Antibody Fv variants against intestinal fatty acid-binding protein

The target is intestinal fatty acid-binding protein: MAFNGTWKIEKNENYEKFMEAMGVNVMKRKLGAHDNLKLTIQQDGNKFLVKESSNFRTIDIEFTLGVSFEYSLADGTELSGSWNLEGNKLVGTFTRKDNGKVLTAYREIVGSELIQTYVYEGVEAKRIFKKE

The starting Fv, numbered sequentially along each chain, is: VH: QVQLVQSGAEVKKPGSSVKVSCKASGYTFTSWTISWVRQAPGQGLEWMGRINLSRGTINYAQKFQGRVTITADKSTSTAYMELSSLRSEDTAVYYCARSIRGRNSGANLNYWGQGTTVTVSS VL: QSVLTQPPSASGTPGQRVTISCSGSSSNIGADGVNWYQQLPGTAPKLLIYDNFFNGRGVPDRFSGSKSGTSASLAISGLQSEDEADYYCAAWDKKLGEGVFGGGIKLTVL

This is the structural model for those sequences.
Amino acid sequence: MAFNGTWKIEKNENYEKFMEAMGVNVMKRKLGAHDNLKLTIQQDGNKFLVKESSNFRTIDIEFTLGVSFEYSLADGTELSGSWNLEGNKLVGTFTRKDNGKVLTAYREIVGSELIQTYVYEGVEAKRIFKKE
Amino acid sequence: QVQLVQSGAEVKKPGSSVKVSCKASGYTFTSWTISWVRQAPGQGLEWMGRINLSRGTINYAQKFQGRVTITADKSTSTAYMELSSLRSEDTAVYYCARSIRGRNSGANLNYWGQGTTVTVSS
Amino acid sequence: QSVLTQPPSASGTPGQRVTISCSGSSSNIGADGVNWYQQLPGTAPKLLIYDNFFNGRGVPDRFSGSKSGTSASLAISGLQSEDEADYYCAAWDKKLGEGVFGGGIKLTVL
């Protein structure tokens, strides 16, 4: 599937404002904005393994399309929700366990780029990755 | 509210086995990793092993390889740790704990059970 | 054969800043996030800091973590008498394939 491979962060758009809306403090926002993130994605049918690797840590996230699961963001915010495939776009809808508010996420391949979009409380951010 | 409730204290003879249970509630059991940590009287924390329930993978610390078995029952949201061939130095408080996330989740333990005291005496 | 090294004790006075150290190697602290635990007598450990920098739930910002190379530090500012406890660092060791703890450090508040 088109998502398979290793993807290296190229640039962020509005990511610090998104992190601010999520409640991330200023020091951690600066660290997050400059993190050298890689995504290694392996899809086997409806199952995904997404490895997030940075200079500081590696995180494996496993999910099945349409099946609710829980995980935590880098700042420790715990989420419950699911990913679905709508055409060629992964669409994620997640509820924050601490306040009940909804985070929406998208992943899509556009040309040679993986574009990860976040929407939270009217703030939209993008993280743009190139295939390694 | 996330809770990990462990089985009660046990007194065991050398050479026997103990199986400690850890019942999870307040979260999706199969989305997270459960680790086991022990602490002998007056000593530090000692990592024993983990089970990653989303992947179904298990890791054991080298010190306990061959004596420890970690399992889980998804239908009851309960993890288990069994330690065999008990010796007096296995006297300790045994904790289960849930990790925050990921492959390295075995060392970032954000919720802990109350502990289970196991005493091994002849 | 402790993989992570901590001094056995430290002390400070109320209101001061204390820094607690932890030394590891390229296979643990140098490769993965460092986690810090507080343990009050007779209780289970509590996660203070995870993945080097992030505070656990309900942990005030006067607790902070940092890392340089294969060494990590926990800083406690505005020291309070209730901060008297044992403190442990922990990390995943990718060479051993297991979690590792430091030996712990007893912090006394004078």

All structures and changes in binding described here are computed predictions, with nothing measured at the bench.

Heavy W32Y is predicted to weaken binding severely. In the starting design, this CDR-H1 tryptophan hydrogen-bonds to target E70 and lies against E70, Y71, S72 and E78. With tyrosine, the Fv cannot be placed reliably, which suggests that the smaller ring is a poor stand-in for the broad indole.

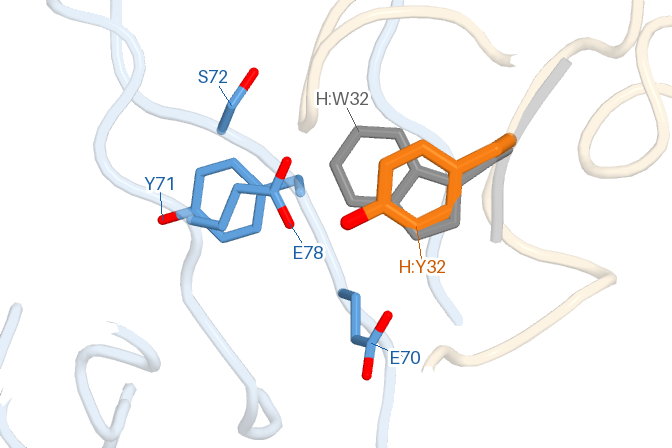
Heavy W32Y overlaid on the earlier pose, with the old side chain gray, the new one orange, and target E70, Y71, S72 and E78 blue. The close-ups each come from a single predicted structure, whose polar contacts are dashed; the text goes by what most predictions agree on, which may be fewer bonds.

With light D32Y, predicted affinity increases, and this variant becomes the current lead. The CDR-L1 aspartate only grazes target F56, R57 and T58, and the tyrosine makes no lasting contact. The benefit may be indirect, since a backbone hydrogen bond appears between heavy R103 and target T58.

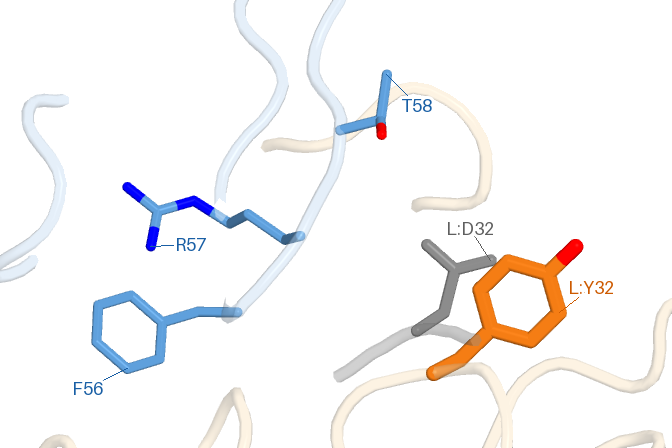
Light D32Y with target F56, R57 and T58.

Heavy G26D comes out far behind the current lead in the prediction. The backbone of this CDR-H1 glycine hydrogen-bonds to target K97, whereas aspartate hardly reaches that lysine despite its complementary charge. The loop may need glycine's conformational freedom, and a new bond from light N52 to the target F56 backbone does not compensate.

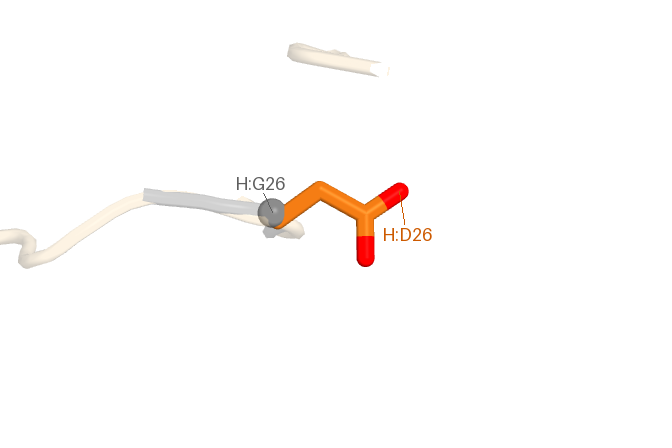
Heavy G26D, with no target residue near enough to draw.

Heavy R101I sharply decreases predicted affinity. Although close to the like charge of target R57, this CDR-H3 arginine rests against target I59, S72 and L73 and hydrogen-bonds to the backbones of the latter two. An isoleucine side chain cannot make such bonds, which may be why no dependable pose emerges.

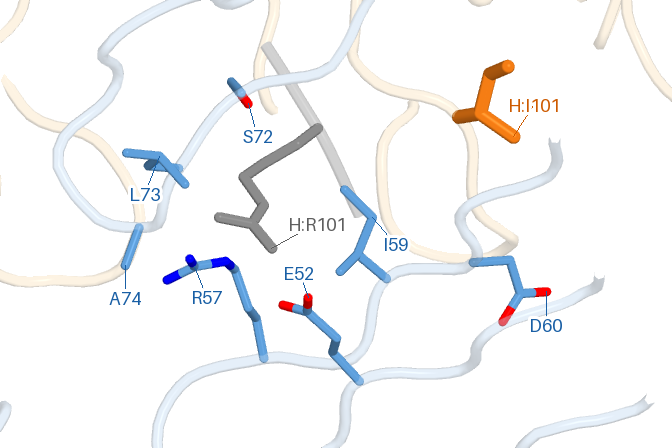
Heavy R101I overlaid on the earlier pose, near target R57, I59, S72 and L73.

Heavy R103I, in the same loop, underperforms in silico. The arginine sits near target K51, forms a salt bridge with D60 and pairs its backbone with that of T58. Isoleucine merely leans on D60, so the lost polar contacts probably outweigh any relief from repulsion by K51.

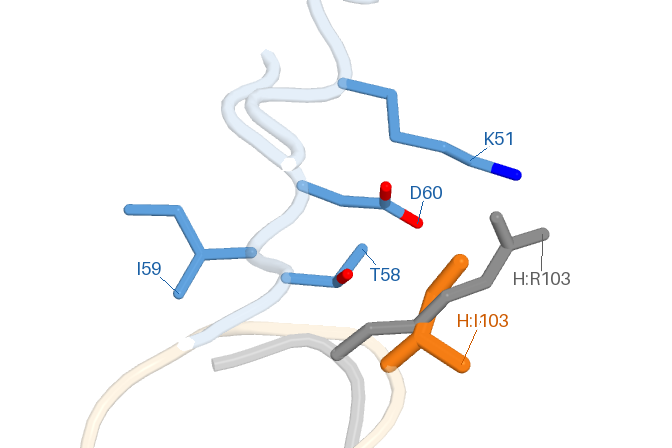
Heavy R103I with target K51, T58, I59 and D60.

Heavy I58T + light K95S is predicted to boost binding, and both substitutions join the current lead. Neither position, in CDR-H2 and CDR-L3 respectively, holds a steady contact before or after, yet the interface shifts. Heavy S54 gains a hydrogen bond to target E62, heavy I100 settles against target I59, and heavy R101 pairs backbones with target D60. Meanwhile, heavy W32 leaves target Y71 and heavy R103 releases target T58. The rearrangement may explain the gain, but neither substitution can be credited alone.

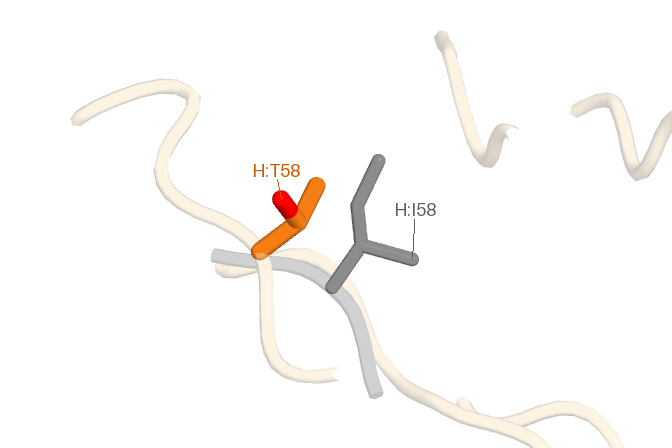
Heavy I58T, with no target residue close enough to show.

For heavy R55W + heavy R101F, predicted affinity falls steeply. In the current lead, both arginines, from CDR-H2 and CDR-H3, form salt bridges with target E62, and heavy R101 also bonds to the target backbone at D60 and E62. The aromatic pair yields no trustworthy pose, plausibly because this acidic patch loses its positive partners.

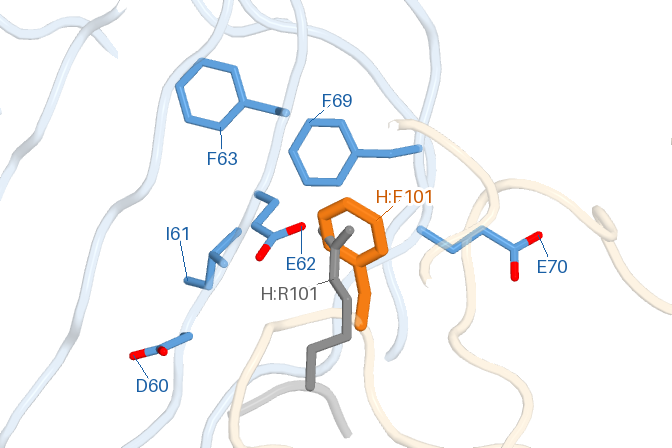
Heavy R101F with target D60, E62, F69 and their neighbours.

Heavy R101Q is predicted to diminish binding. Glutamine gives up the arginine's hold on target D60 and E62 and hydrogen-bonds to the E70 backbone instead. Heavy R55 shifts its packing from target E62 to D60, while heavy S54 and I100 lose their contacts with target E62 and I59. The arginine thus seems to help position its neighbours.

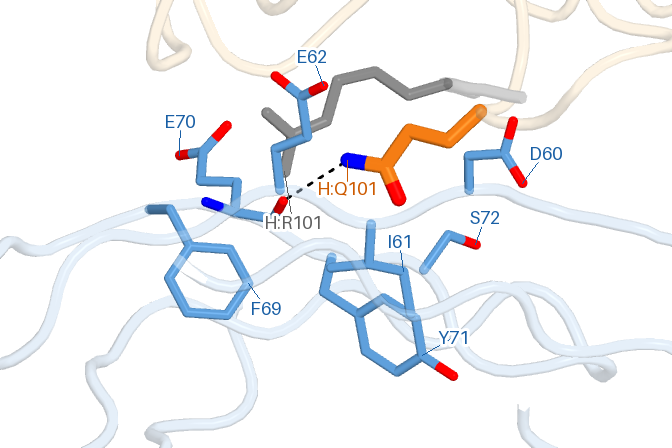
Heavy R101Q with target D60, E62, E70 and nearby residues.

Heavy Y27H underperforms badly in silico. Either ring at this CDR-H1 position only brushes target E70 and K97, so direct contacts do not explain the drop. The effect may pass through CDR-H3, where heavy I100 leaves target I59 and heavy R101 loses its backbone bond to target D60.

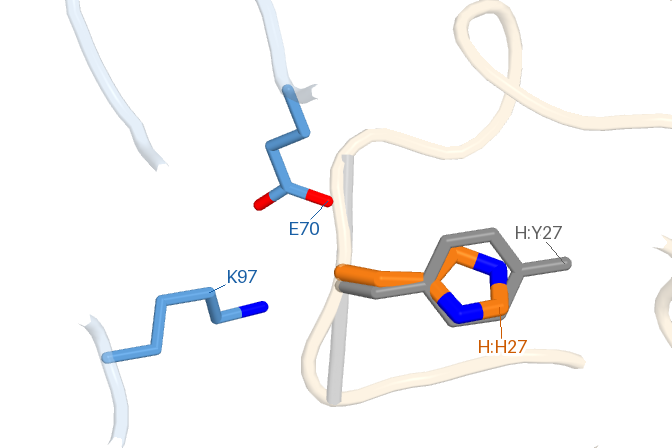
Heavy Y27H with target E70 and K97.

Heavy R101T is predicted to weaken binding greatly. Threonine just skims target I59 and D60, replacing neither the arginine's salt bridge with E62 nor its bonds to the target backbone. Reach and hydrogen bonding both appear to matter here, which would fit glutamine costing less than threonine or isoleucine.

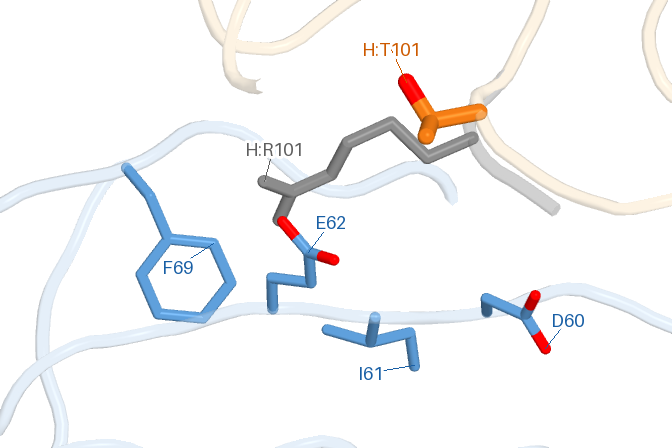
Heavy R101T with target D60, I61, E62 and F69.

Light Y50R comes out ahead in the prediction and is carried into the current lead. This framework tyrosine hydrogen-bonds to the backbone of target A74, D75 and G76, whereas arginine simply rests against G76. The contacts do not account for the gain. A positive charge may suit the neighbourhood of target D75 and E78, although no salt bridge appears.

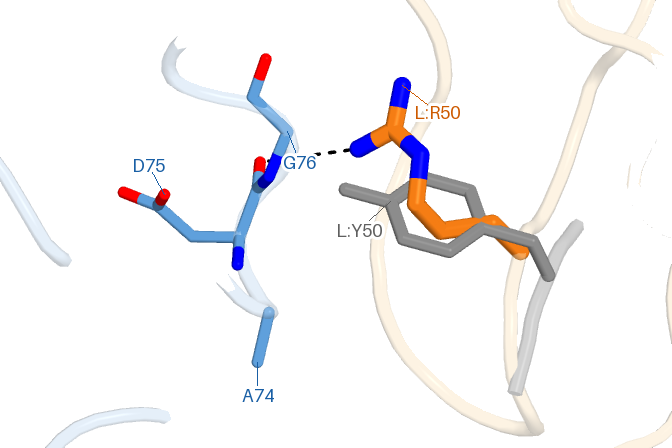
Light Y50R with target A74, D75 and G76.

Heavy I100E + light R50A leaves predicted affinity about the same, so the current lead stands. The CDR-H3 glutamate keeps the isoleucine's contact with target I59 and adds a hydrogen bond to S72, while the alanine loses touch with target G76. A gain and a loss may cancel, or both substitutions may be nearly neutral.

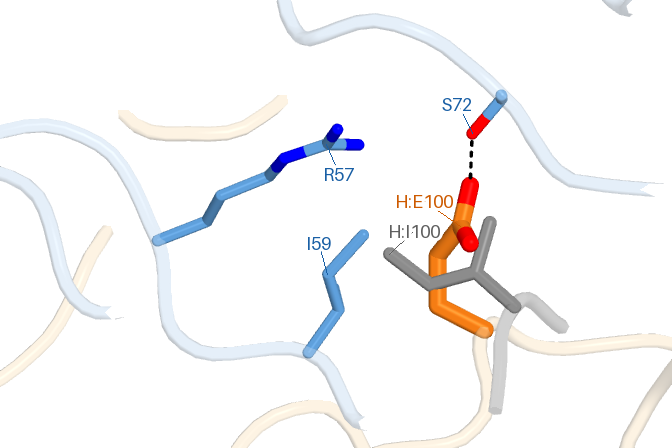
Heavy I100E with target R57, I59 and S72.

With heavy G102Y, predicted affinity decreases markedly. The CDR-H3 glycine scarcely meets target I59 and D60, and tyrosine does add packing against I59. However, heavy R101 loses its backbone bond to target D60 and its salt bridge with E62, heavy S105 loses its bond to target T58, and light R50 ends up near the like charge of target R57. The bulky ring probably displaces the loop.

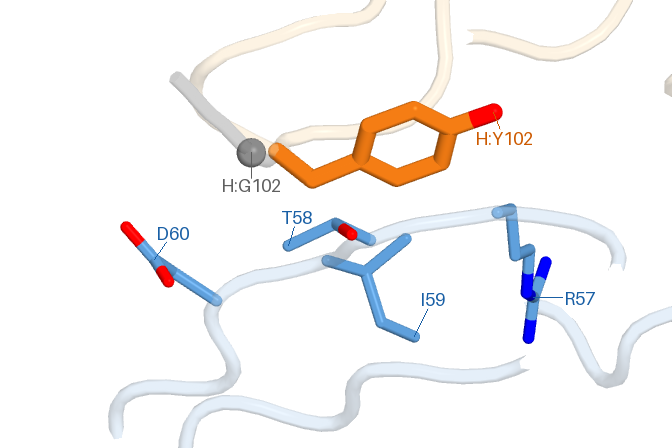
Heavy G102Y with target R57, T58, I59 and D60.

Heavy R98Y falls far behind in the prediction. The arginine, at the base of CDR-H3, makes a salt bridge with target E78, and the tyrosine variant finds no convincing position on the target. That charge pair is likely an anchor, though the arginine may also support the loop's shape.

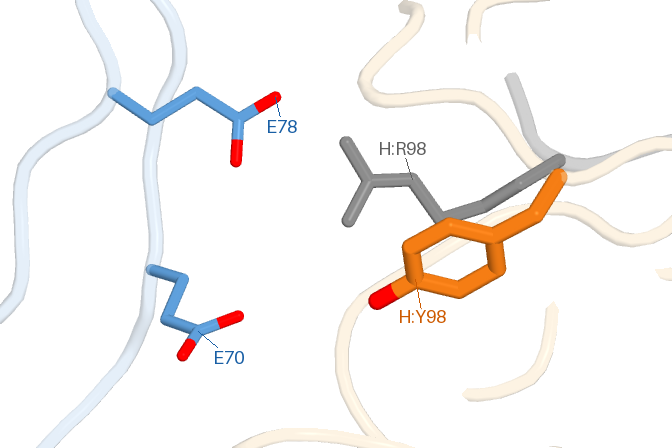
Heavy R98Y overlaid on the earlier pose, with target E70 and E78.

Heavy N52D makes little difference to predicted binding and is not retained. The CDR-H2 asparagine has only a glancing contact with target E62, and aspartate has none that persists. Heavy R101 loses its hydrogen bond to the target E62 backbone, apparently at little cost.

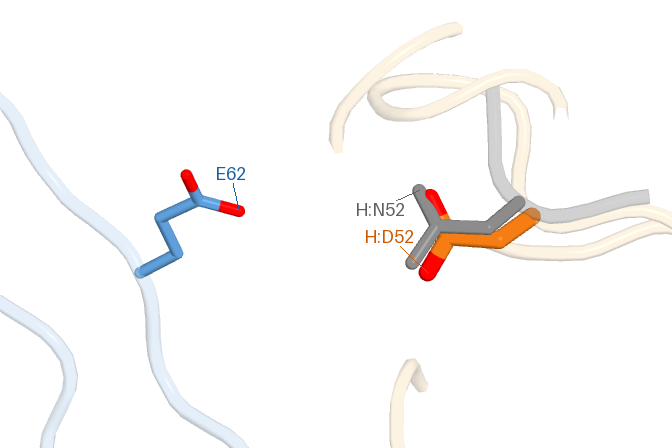
Heavy N52D with target E62.

The best design overall carries heavy I58T + light D32Y + light Y50R + light K95S and comes out far ahead of the start in the prediction, with a confidently modelled interface. Its sequence is: VH: QVQLVQSGAEVKKPGSSVKVSCKASGYTFTSWTISWVRQAPGQGLEWMGRINLSRGTTNYAQKFQGRVTITADKSTSTAYMELSSLRSEDTAVYYCARSIRGRNSGANLNYWGQGTTVTVSS VL: QSVLTQPPSASGTPGQRVTISCSGSSSNIGAYGVNWYQQLPGTAPKLLIRDNFFNGRGVPDRFSGSKSGTSASLAISGLQSEDEADYYCAAWDKSLGEGVFGGGIKLTVL

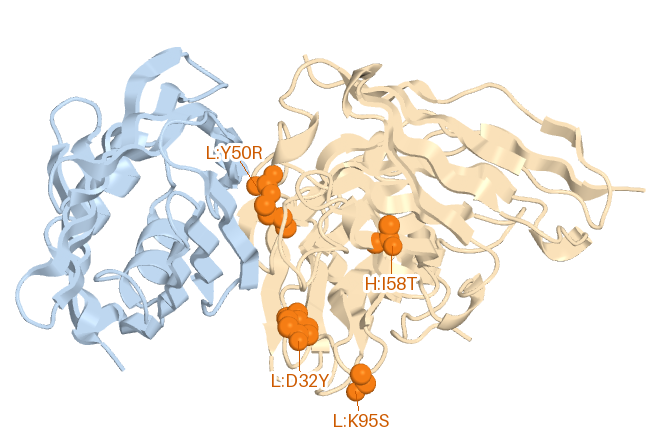
The final complex, with the target pale blue, the binder pale orange and side chains that differ from the start as orange spheres.

The predictions favor a binder that meets this target's acidic strands with arginines: heavy R55 and R101 at target E62, and heavy R98 at target E78. They also favor a broad indole at heavy 32, which joins heavy T28 and S31 around target E70. Light F53 and F54 supply aromatic packing around target K28, L31 and F56, though no variant tests them. At the margins, the preference is for tyrosine over aspartate at light 32, arginine over tyrosine at light 50, and heavy T58 with light S95 as a pair. The changes to avoid are shorter or uncharged side chains in place of the CDR-H3 arginines, a smaller ring at heavy 27 or 32, and added bulk at heavy G26 or G102.